A phenylalanine ring stands in the middle of a hydrophobic strip on the small subunit of exodeoxyribonuclease 7 from Cyanophyceae, the target of this 93-residue minibinder. All structures and binding effects described here came from computed models of the interface, not from measurement.

Target sequence: MTDSTPSPDSLHPSDGTVPVDRLTSAGGVALPPNWNYEATVSDIEAIINRIELGELELAEVFDQFAIAVEQLRQCEAFLTRQQQQVDLLIETLLDEPELF

Starting binder: MREELKKAFFRLIIAVGITLALAGLPDNPEITPDEVLDLIIENIPELIEEGRESIEEAKEFIKEFFEEIKKEKGPSKASRKKLIKKFRKKLKQ

Folding the sequences together gives this model.
Amino acid sequence: MTDSTPSPDSLHPSDGTVPVDRLTSAGGVALPPNWNYEATVSDIEAIINRIELGELELAEVFDQFAIAVEQLRQCEAFLTRQQQQVDLLIETLLDEPELF
Amino acid sequence: MREELKKAFFRLIIAVGITLALAGLPDNPEITPDEVLDLIIENIPELIEEGRESIEEAKEFIKEFFEEIKKEKGPSKASRKKLIKKFRKKLKQ
């Protein structure tokens, strides 16, 4: 039995208040509240190691691959957000007038 | 940090591609390395733009592995171990 396609329309809508433009956490990836970059990289490395050992059945390889890809997406989105914050900080420092 | 993710992405694609080659080619000799790689890549569309260079390197690596498997007159245990060891050594570079 295949999983149903995720619906873009939430059956459990955000309570009907104005969506704040969704702000579209534009990475397309929501990070859980306890998400941690270093732990996620460690999990990705563990998946890669398991696949490289060749002990997984083919179906398990695809399952682990899907997990690792999602985790890579999460890491990429995190780094992109951090880079944007750093870029903004640098621009602020460069645009800040020397009052003296 | 991005370099770290690029290396992980490259290793992941290689690991899956080698596994697919070892498991799939004997049963489906019509499958090409490009088709296997396209299947892998189509599941990661958001990473394709930023990982394009790594994807191209992975394609060449996997094509080389496919050619070596086809030269081996069937997958013997010793030939596969030797081939995997050879390719792992190249990955460390």
């Amino acid at each position: 039995m295949t999983d149903s396609t995720p619906s873009p329309d939430s059956l459990h809508p955000s309570d009907g208040t104005v969506p704040v433009d969704r702000l579209t956490s534009a990475g397309g990836v929501a990070l859980p509240p306890n998400w941690n970059y270093e732990a996620t990289v460690s999990d990705i490395e563990a998946i890669i190691n398991r696949i490289e050992l060749g002990e997984l059945e083919l179906a398990e390889v695809f399952d682990q691959f899907a997990i690792a890809v999602e985790q890579l997406r999460q890491c990429e989105a995190f780094l992109t957000r951090q880079q944007q914050q750093v870029d903004l900080l640098i621009e602020t420092l460069l645009d800040e007038p020397e009052l003296f | 940090m991005r370099e770290e993710l690029k290396k992980a992405f490259f290793r992941l694609i290689i690991a899956v591609g080698i596994t697919l080659a070892l498991a799939g080619l004997p049963d489906n000799p019509e499958i090409t390395p490009d088709e296997v790689l396209d299947l892998i890549i189509e599941n990661i569309p958001e990473l394709i733009e930023e990982g394009r260079e790594s994807i191209e390197e992975a394609k060449e690596f996997i094509k080389e592995f496919f050619e070596e498997i086809k030269k081996e007159k069937g997958p013997s245990k010793a030939s596969r171990k030797k081939l995997i060891k050879k390719f792992r050594k190249k990955l460390k570079q």

That ring was the target's F65. In the starting model, the binder's L12 and V16 met it from helix 1, and I40 from helix 2. Charged target residues bordered the strip, with E52 on one side and R73 and E76 on the other. Every change below refers to the binder and was made to the running best.

## Design 1: positions 2, 46 and 50

R2A+E46D+E50I ranked level with the start, which remained the running best. In helix 1, R2 had formed a salt bridge with the target's E76, hydrogen-bonded to T80 and rested on L79; alanine only grazed L79. In helix 3, the shorter D46 lost the bridge to the target's R73, while I50 removed a negative charge near E76. Relief of that repulsion may have offset the lost bridges.

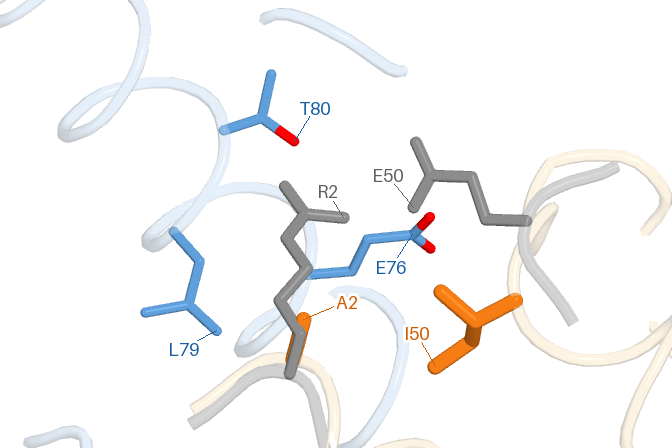
R2A and E50I beside the target's E76, L79 and T80, with old side chains gray, new ones orange and target residues blue. These views use one predicted model apiece and draw its polar contacts as dashes; only those that persist from model to model count as bonds in the text.

## Design 2: positions 2 and 15

R2E+A15L was predicted to diminish binding sharply and was dropped. No reliable bound arrangement emerged, so the new contacts were unknown. Glutamate could have repelled the target's E76, which arginine had attracted, and leucine could have crowded the spot where the small A15 met the target's I51.

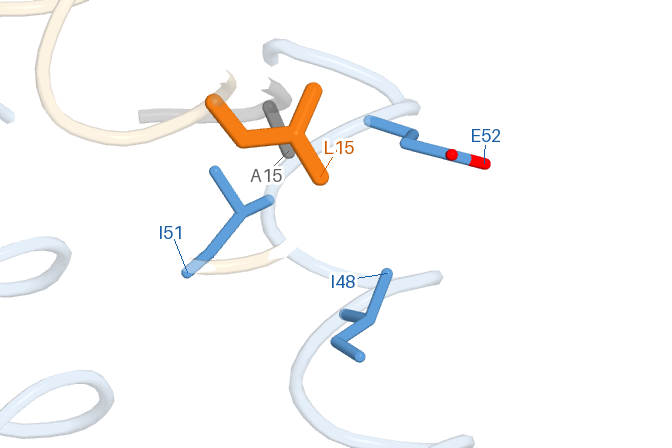
A15L near the target's I48, I51 and E52.

## Design 3: positions 2 and 9

R2F+F9G scored below the start and was set aside. F2 still lay against the target's L79 but could not replace arginine's polar bonds, and G9 scarcely reached L72, which the F9 ring had covered. Since design 1 had tolerated losing R2, the glycine was the likelier liability: it removed packing and tends to destabilize helices.

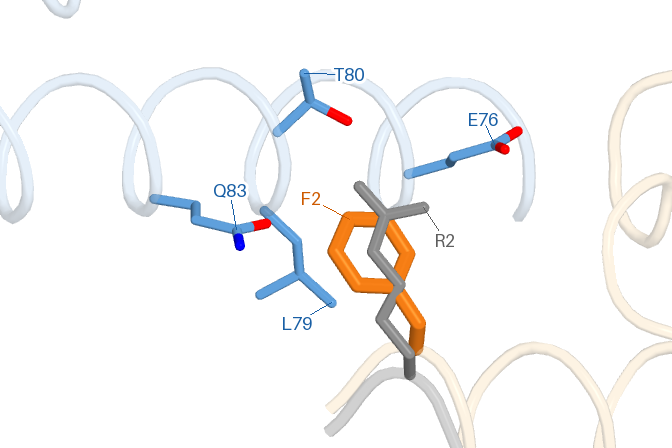
R2F beside the target's E76, L79, T80 and Q83.

## Design 4: positions 9, 20 and 50

F9M+L20I+E50D ranked better than the start and became the running best. The flexible M9 kept the contact with the target's L72. At the far end of helix 1, I20 reached L58 as well as F62. D50 formed a salt bridge with the target's R73, where E50 had sat near the like charge of E76. The binder's I44 and L47 also gained contacts with the target's A66 and F65, respectively. Broader packing and better charge pairing may both have helped.

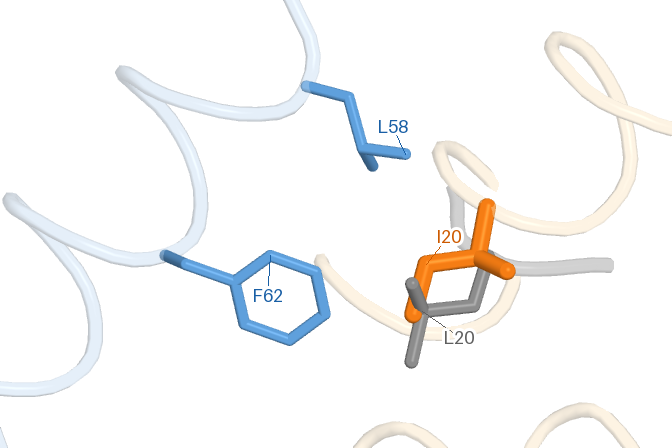
L20I beside the target's L58 and F62.

## Design 5: positions 2, 5 and 12

The calculation strongly disfavored R2E+L5A+L12V, and design 4 stayed in place. The complex could not be modelled with confidence. L5 had lain against the target's L72, C75 and E76, and L12 against I48, F65 and A68, so shortening both plausibly hollowed out the interface. Glutamate at position 2 again risked repelling the target's E76.

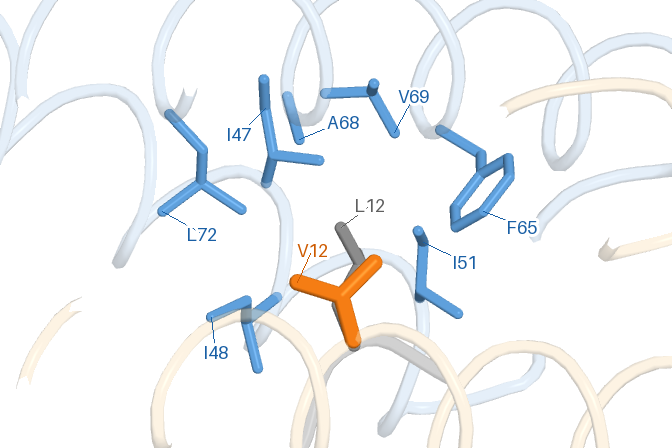
L12V among the target's I47, I48, I51, F65, A68, V69 and L72.

## Design 6: positions 4 and 92

E4K+K92A ranked worse than the running best and was not kept. E4 in helix 1 had only brushed the target's Y37, and K92 in helix 4 its E52; neither replacement held a steady contact. Such faint losses did little to explain the result.

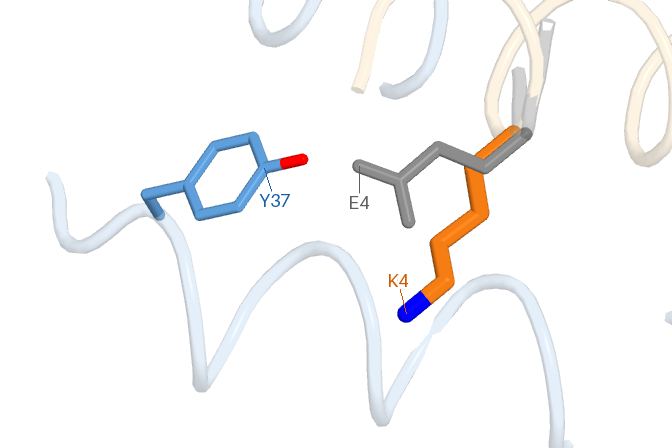
E4K near the target's Y37.

## Design 7: positions 2, 5 and 12

R2K+L5R+L12G scored far below the running best and was discarded. Again the model gave no dependable placement. Lysine preserved the charge at position 2, but R5 brought a charge to a largely nonpolar patch, and G12 removed the side chain that had met the target's I48, F65 and A68. Either could have undone the packing of helix 1.

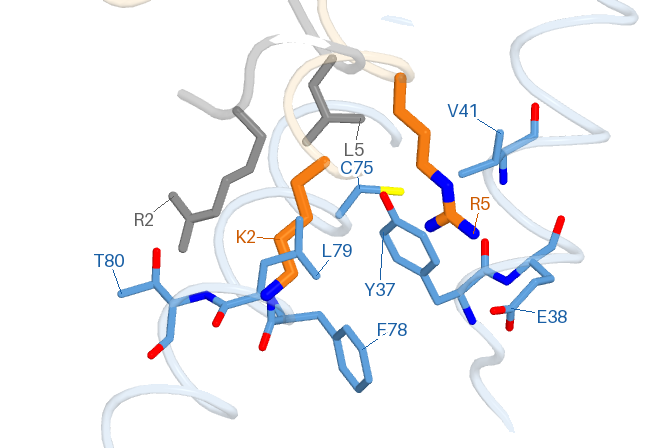
L5R and R2K, laid onto the earlier design's pose, with the target's Y37, E38, V41, C75, F78, L79 and T80.

## Design 8: positions 5, 40 and 46

L5I+I40T+E46Y was predicted to diminish binding, leaving the running best unchanged. Each new residue kept its target partners: I5 met L72, C75 and E76, T40 met F65, and Y46 met R73. However, the contacts that I44, L47 and D50 had gained in design 4 disappeared. Helix 3 may have shifted, and the more polar threonine may have suited the F65 ring less well.

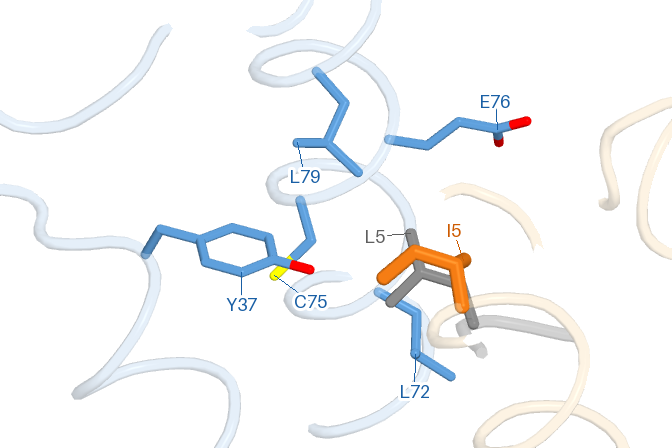
L5I among the target's Y37, L72, C75, E76 and L79.

## Design 9: positions 4 and 5

E4P+L5Y was disfavored by the calculation and went no further. P4 gave up the light touch on the target's Y37, and Y5 retained L72 and E76 but lost C75. Proline may have disturbed the beginning of helix 1, or the broad ring may have fitted less neatly than leucine.

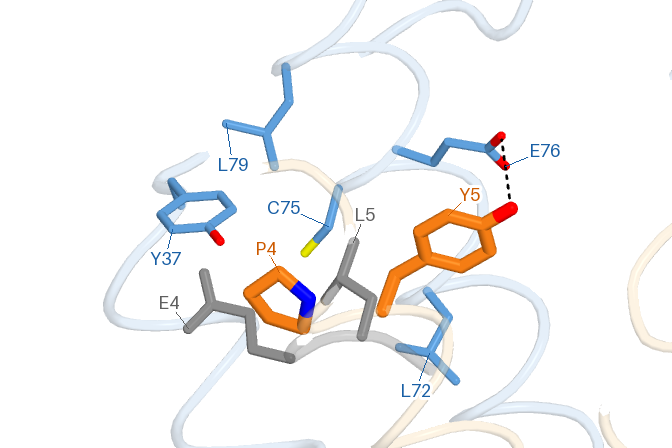
L5Y and E4P beside the target's Y37, L72, C75, E76 and L79.

## Design 10: positions 2, 16 and 43

R2K+V16I+N43H ranked worse and was not carried forward. K2 retained only a faint contact with the target's L79. I16 stayed on V61 and F65 but exchanged I51 for F62, while H43 in helix 2 moved from F62 to F65. The binder's E46 also left the target's R73. The larger side chains may have disturbed the fit around the two rings.

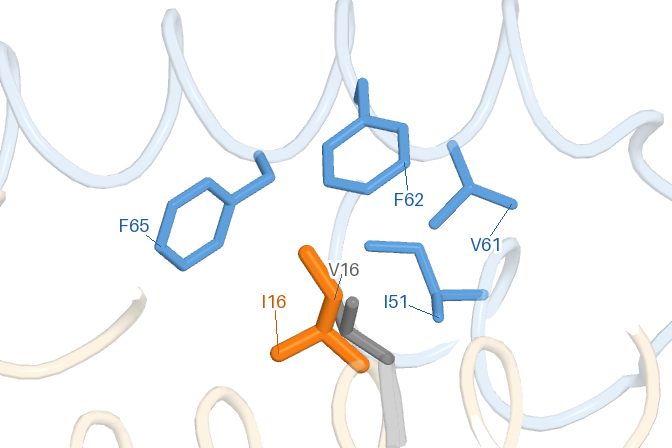
V16I among the target's I51, V61, F62 and F65.

## Design 11: positions 12, 40 and 88

With L12Y+I40L+R88H, the design scored far below the running best and was dropped. No trustworthy complex was obtained. L12 and I40 had both packed against the target's F65, and R88 in helix 4 had hydrogen-bonded to the backbone of E52. Tyrosine may have been too bulky for its site, though the other changes could also have contributed. Smaller and larger replacements for L12 had now coincided with an unresolved complex, always alongside other changes.

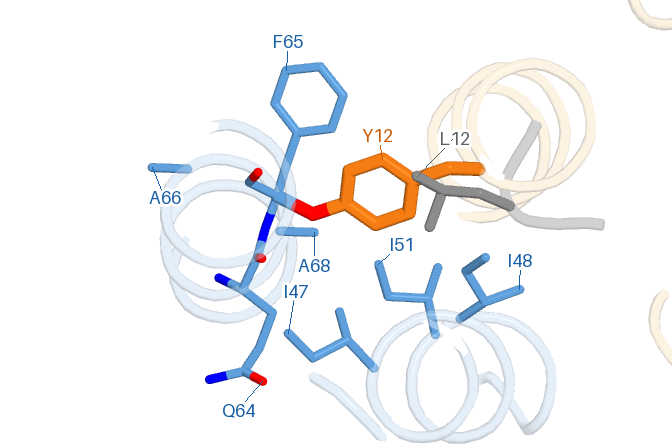
L12Y among the target's I47, I48, I51, Q64, F65, A66 and A68.

## Design 12: positions 2 and 47

R2L+L47E scored about the same as the running best and did not replace it. R2 had only loose contacts in design 4, and L2 still grazed the target's L79. E47 in helix 3 abandoned leucine's contact with F65 and just reached E76. New contacts may have compensated, as the binder's L5, N43 and P45 met the target's L79, F65 and V69, respectively.

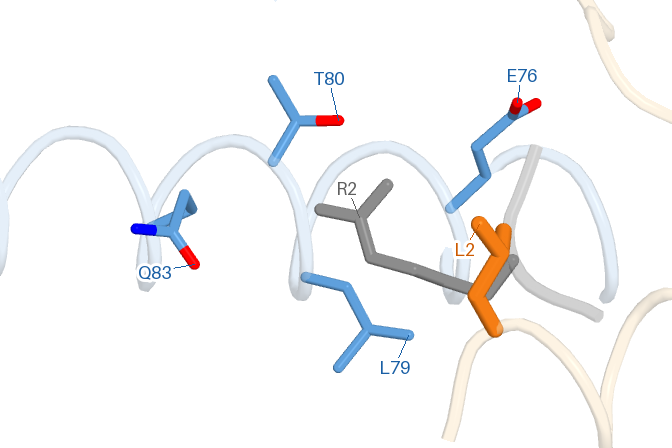
R2L beside the target's E76, L79, T80 and Q83.

## Design 13: positions 4 and 5

E4I+L5V was predicted to leave binding essentially unchanged, so design 4 stood. I4 lightly touched the target's Y37 and L79. V5 kept L72 and E76 but lost C75, while the binder's A8 came to rest on L72. Position 5 thus seemed to tolerate a smaller aliphatic residue, at least with these neighbors.

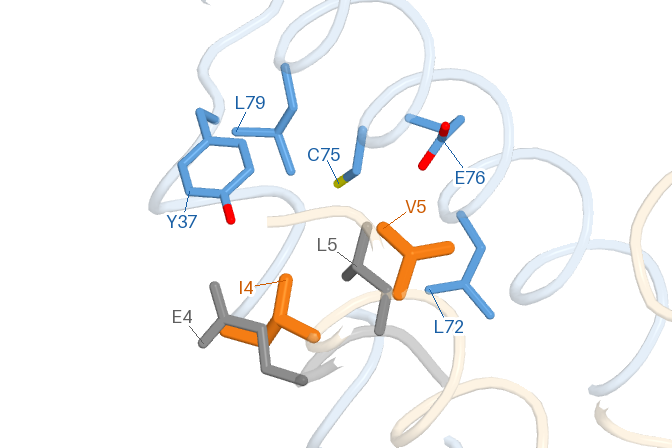
L5V and E4I beside the target's Y37, L72, C75, E76 and L79.

## Design 14: positions 19, 51 and 81

T19N+G51Y+K81R was predicted to boost binding and became the running best. T19 had merely skimmed the target's I51 and V61; the longer N19 hydrogen-bonded to the backbone of I51 and packed against V61. In helix 3, the binder's Y51 hydrogen-bonded to the target's E76, where glycine had offered nothing. Position 81 made no steady contact before or after. The new polar bonds, on opposite margins of the strip, were a plausible source of the gain.

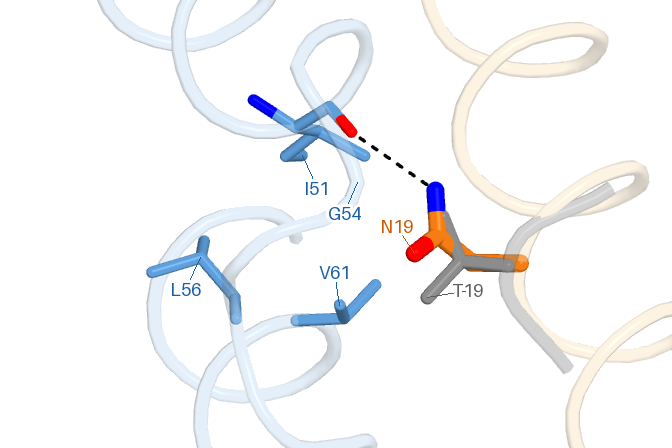
T19N near the target's I51, G54, L56 and V61.

## Design 15: positions 40, 51 and 91

I40L+Y51N+L91F ranked far worse than design 14 and was not retained. L40 still met the target's F65, but the shorter N51 lost the hydrogen bond to E76, and F91 lost leucine's slight touch on E52. The binder's R2, E4 and L47 also lost contacts with the target's L79, Y37 and R73, respectively. The result fitted a useful role for the binder's Y51, although I40L had also been present in design 11 and remained a suspect.

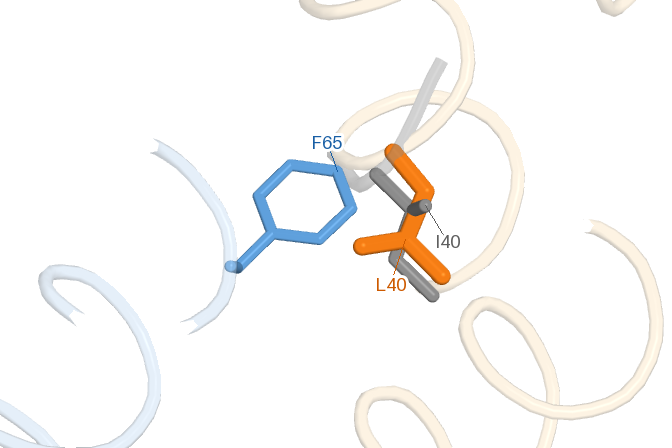
I40L beside the target's F65.

## Design 16: positions 37 and 73

L37M+K73G was favored by the calculation over design 14 and was carried forward. Neither position 37 in helix 2 nor position 73 in a loop held a steady target contact, before or after. The binder's R80, however, gained a hydrogen bond to the backbone of the target's G54. Any benefit was probably indirect, perhaps through the seating of helix 4.

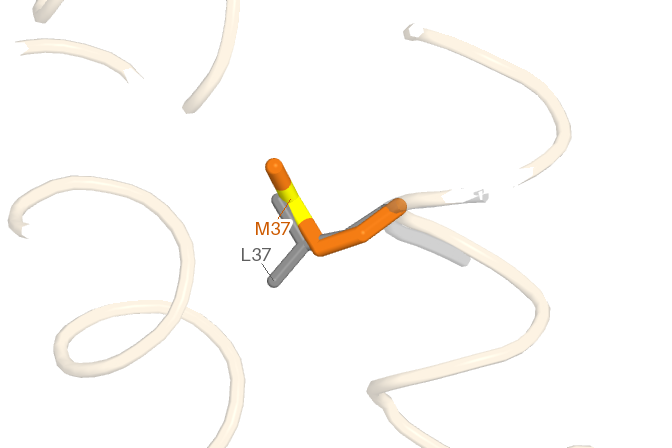
L37M, with no target residue close enough to be drawn.

## The complex as a whole

Design 16 was the best overall. It combined F9M+L20I+E50D, T19N+G51Y+K81R and L37M+K73G, ranked far better than the start and had a confidently predicted interface.

Final binder: MREELKKAMFRLIIAVGINIALAGLPDNPEITPDEVMDLIIENIPELIEDYRESIEEAKEFIKEFFEEIKKEGGPSKASRRKLIKKFRKKLKQ

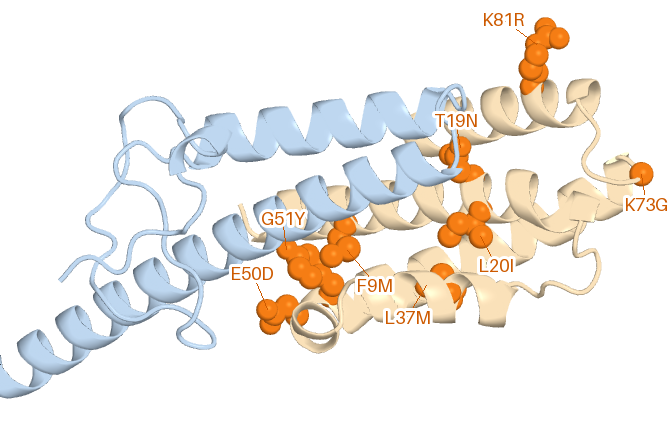
The final complex, with the target pale blue, the binder pale orange and side chains that differ from the start as orange spheres.

## What the target asked of a binder

The predictions favored a nonpolar face on helix 1, with leucine at position 12 against the target's I48, F65 and A68. Around it, the binder's L5 and M9 covered L72, the compact A15 and V16 met I51, and I20 and A23 reached F62 and L58. The binder's I40 and I44 enclosed F65 from the other side.

At the margins, the calculation favored designs with polar side chains long enough to find a partner: the binder's N19 and R80 to the target backbone, R11 and R88 to E52, E46 to R73, and Y51 to E76. Position 2 tolerated alanine or leucine. D50 lay near the like charge of the target's E76 in the final model, so its earlier salt bridge was not a fixed feature.

The predictions argued against resizing L12, replacing I40, enlarging A15, stripping position 9 to glycine, or placing an acid at position 2 or a charge at position 5. Because changes always came in groups, each of these preferences remained an inference.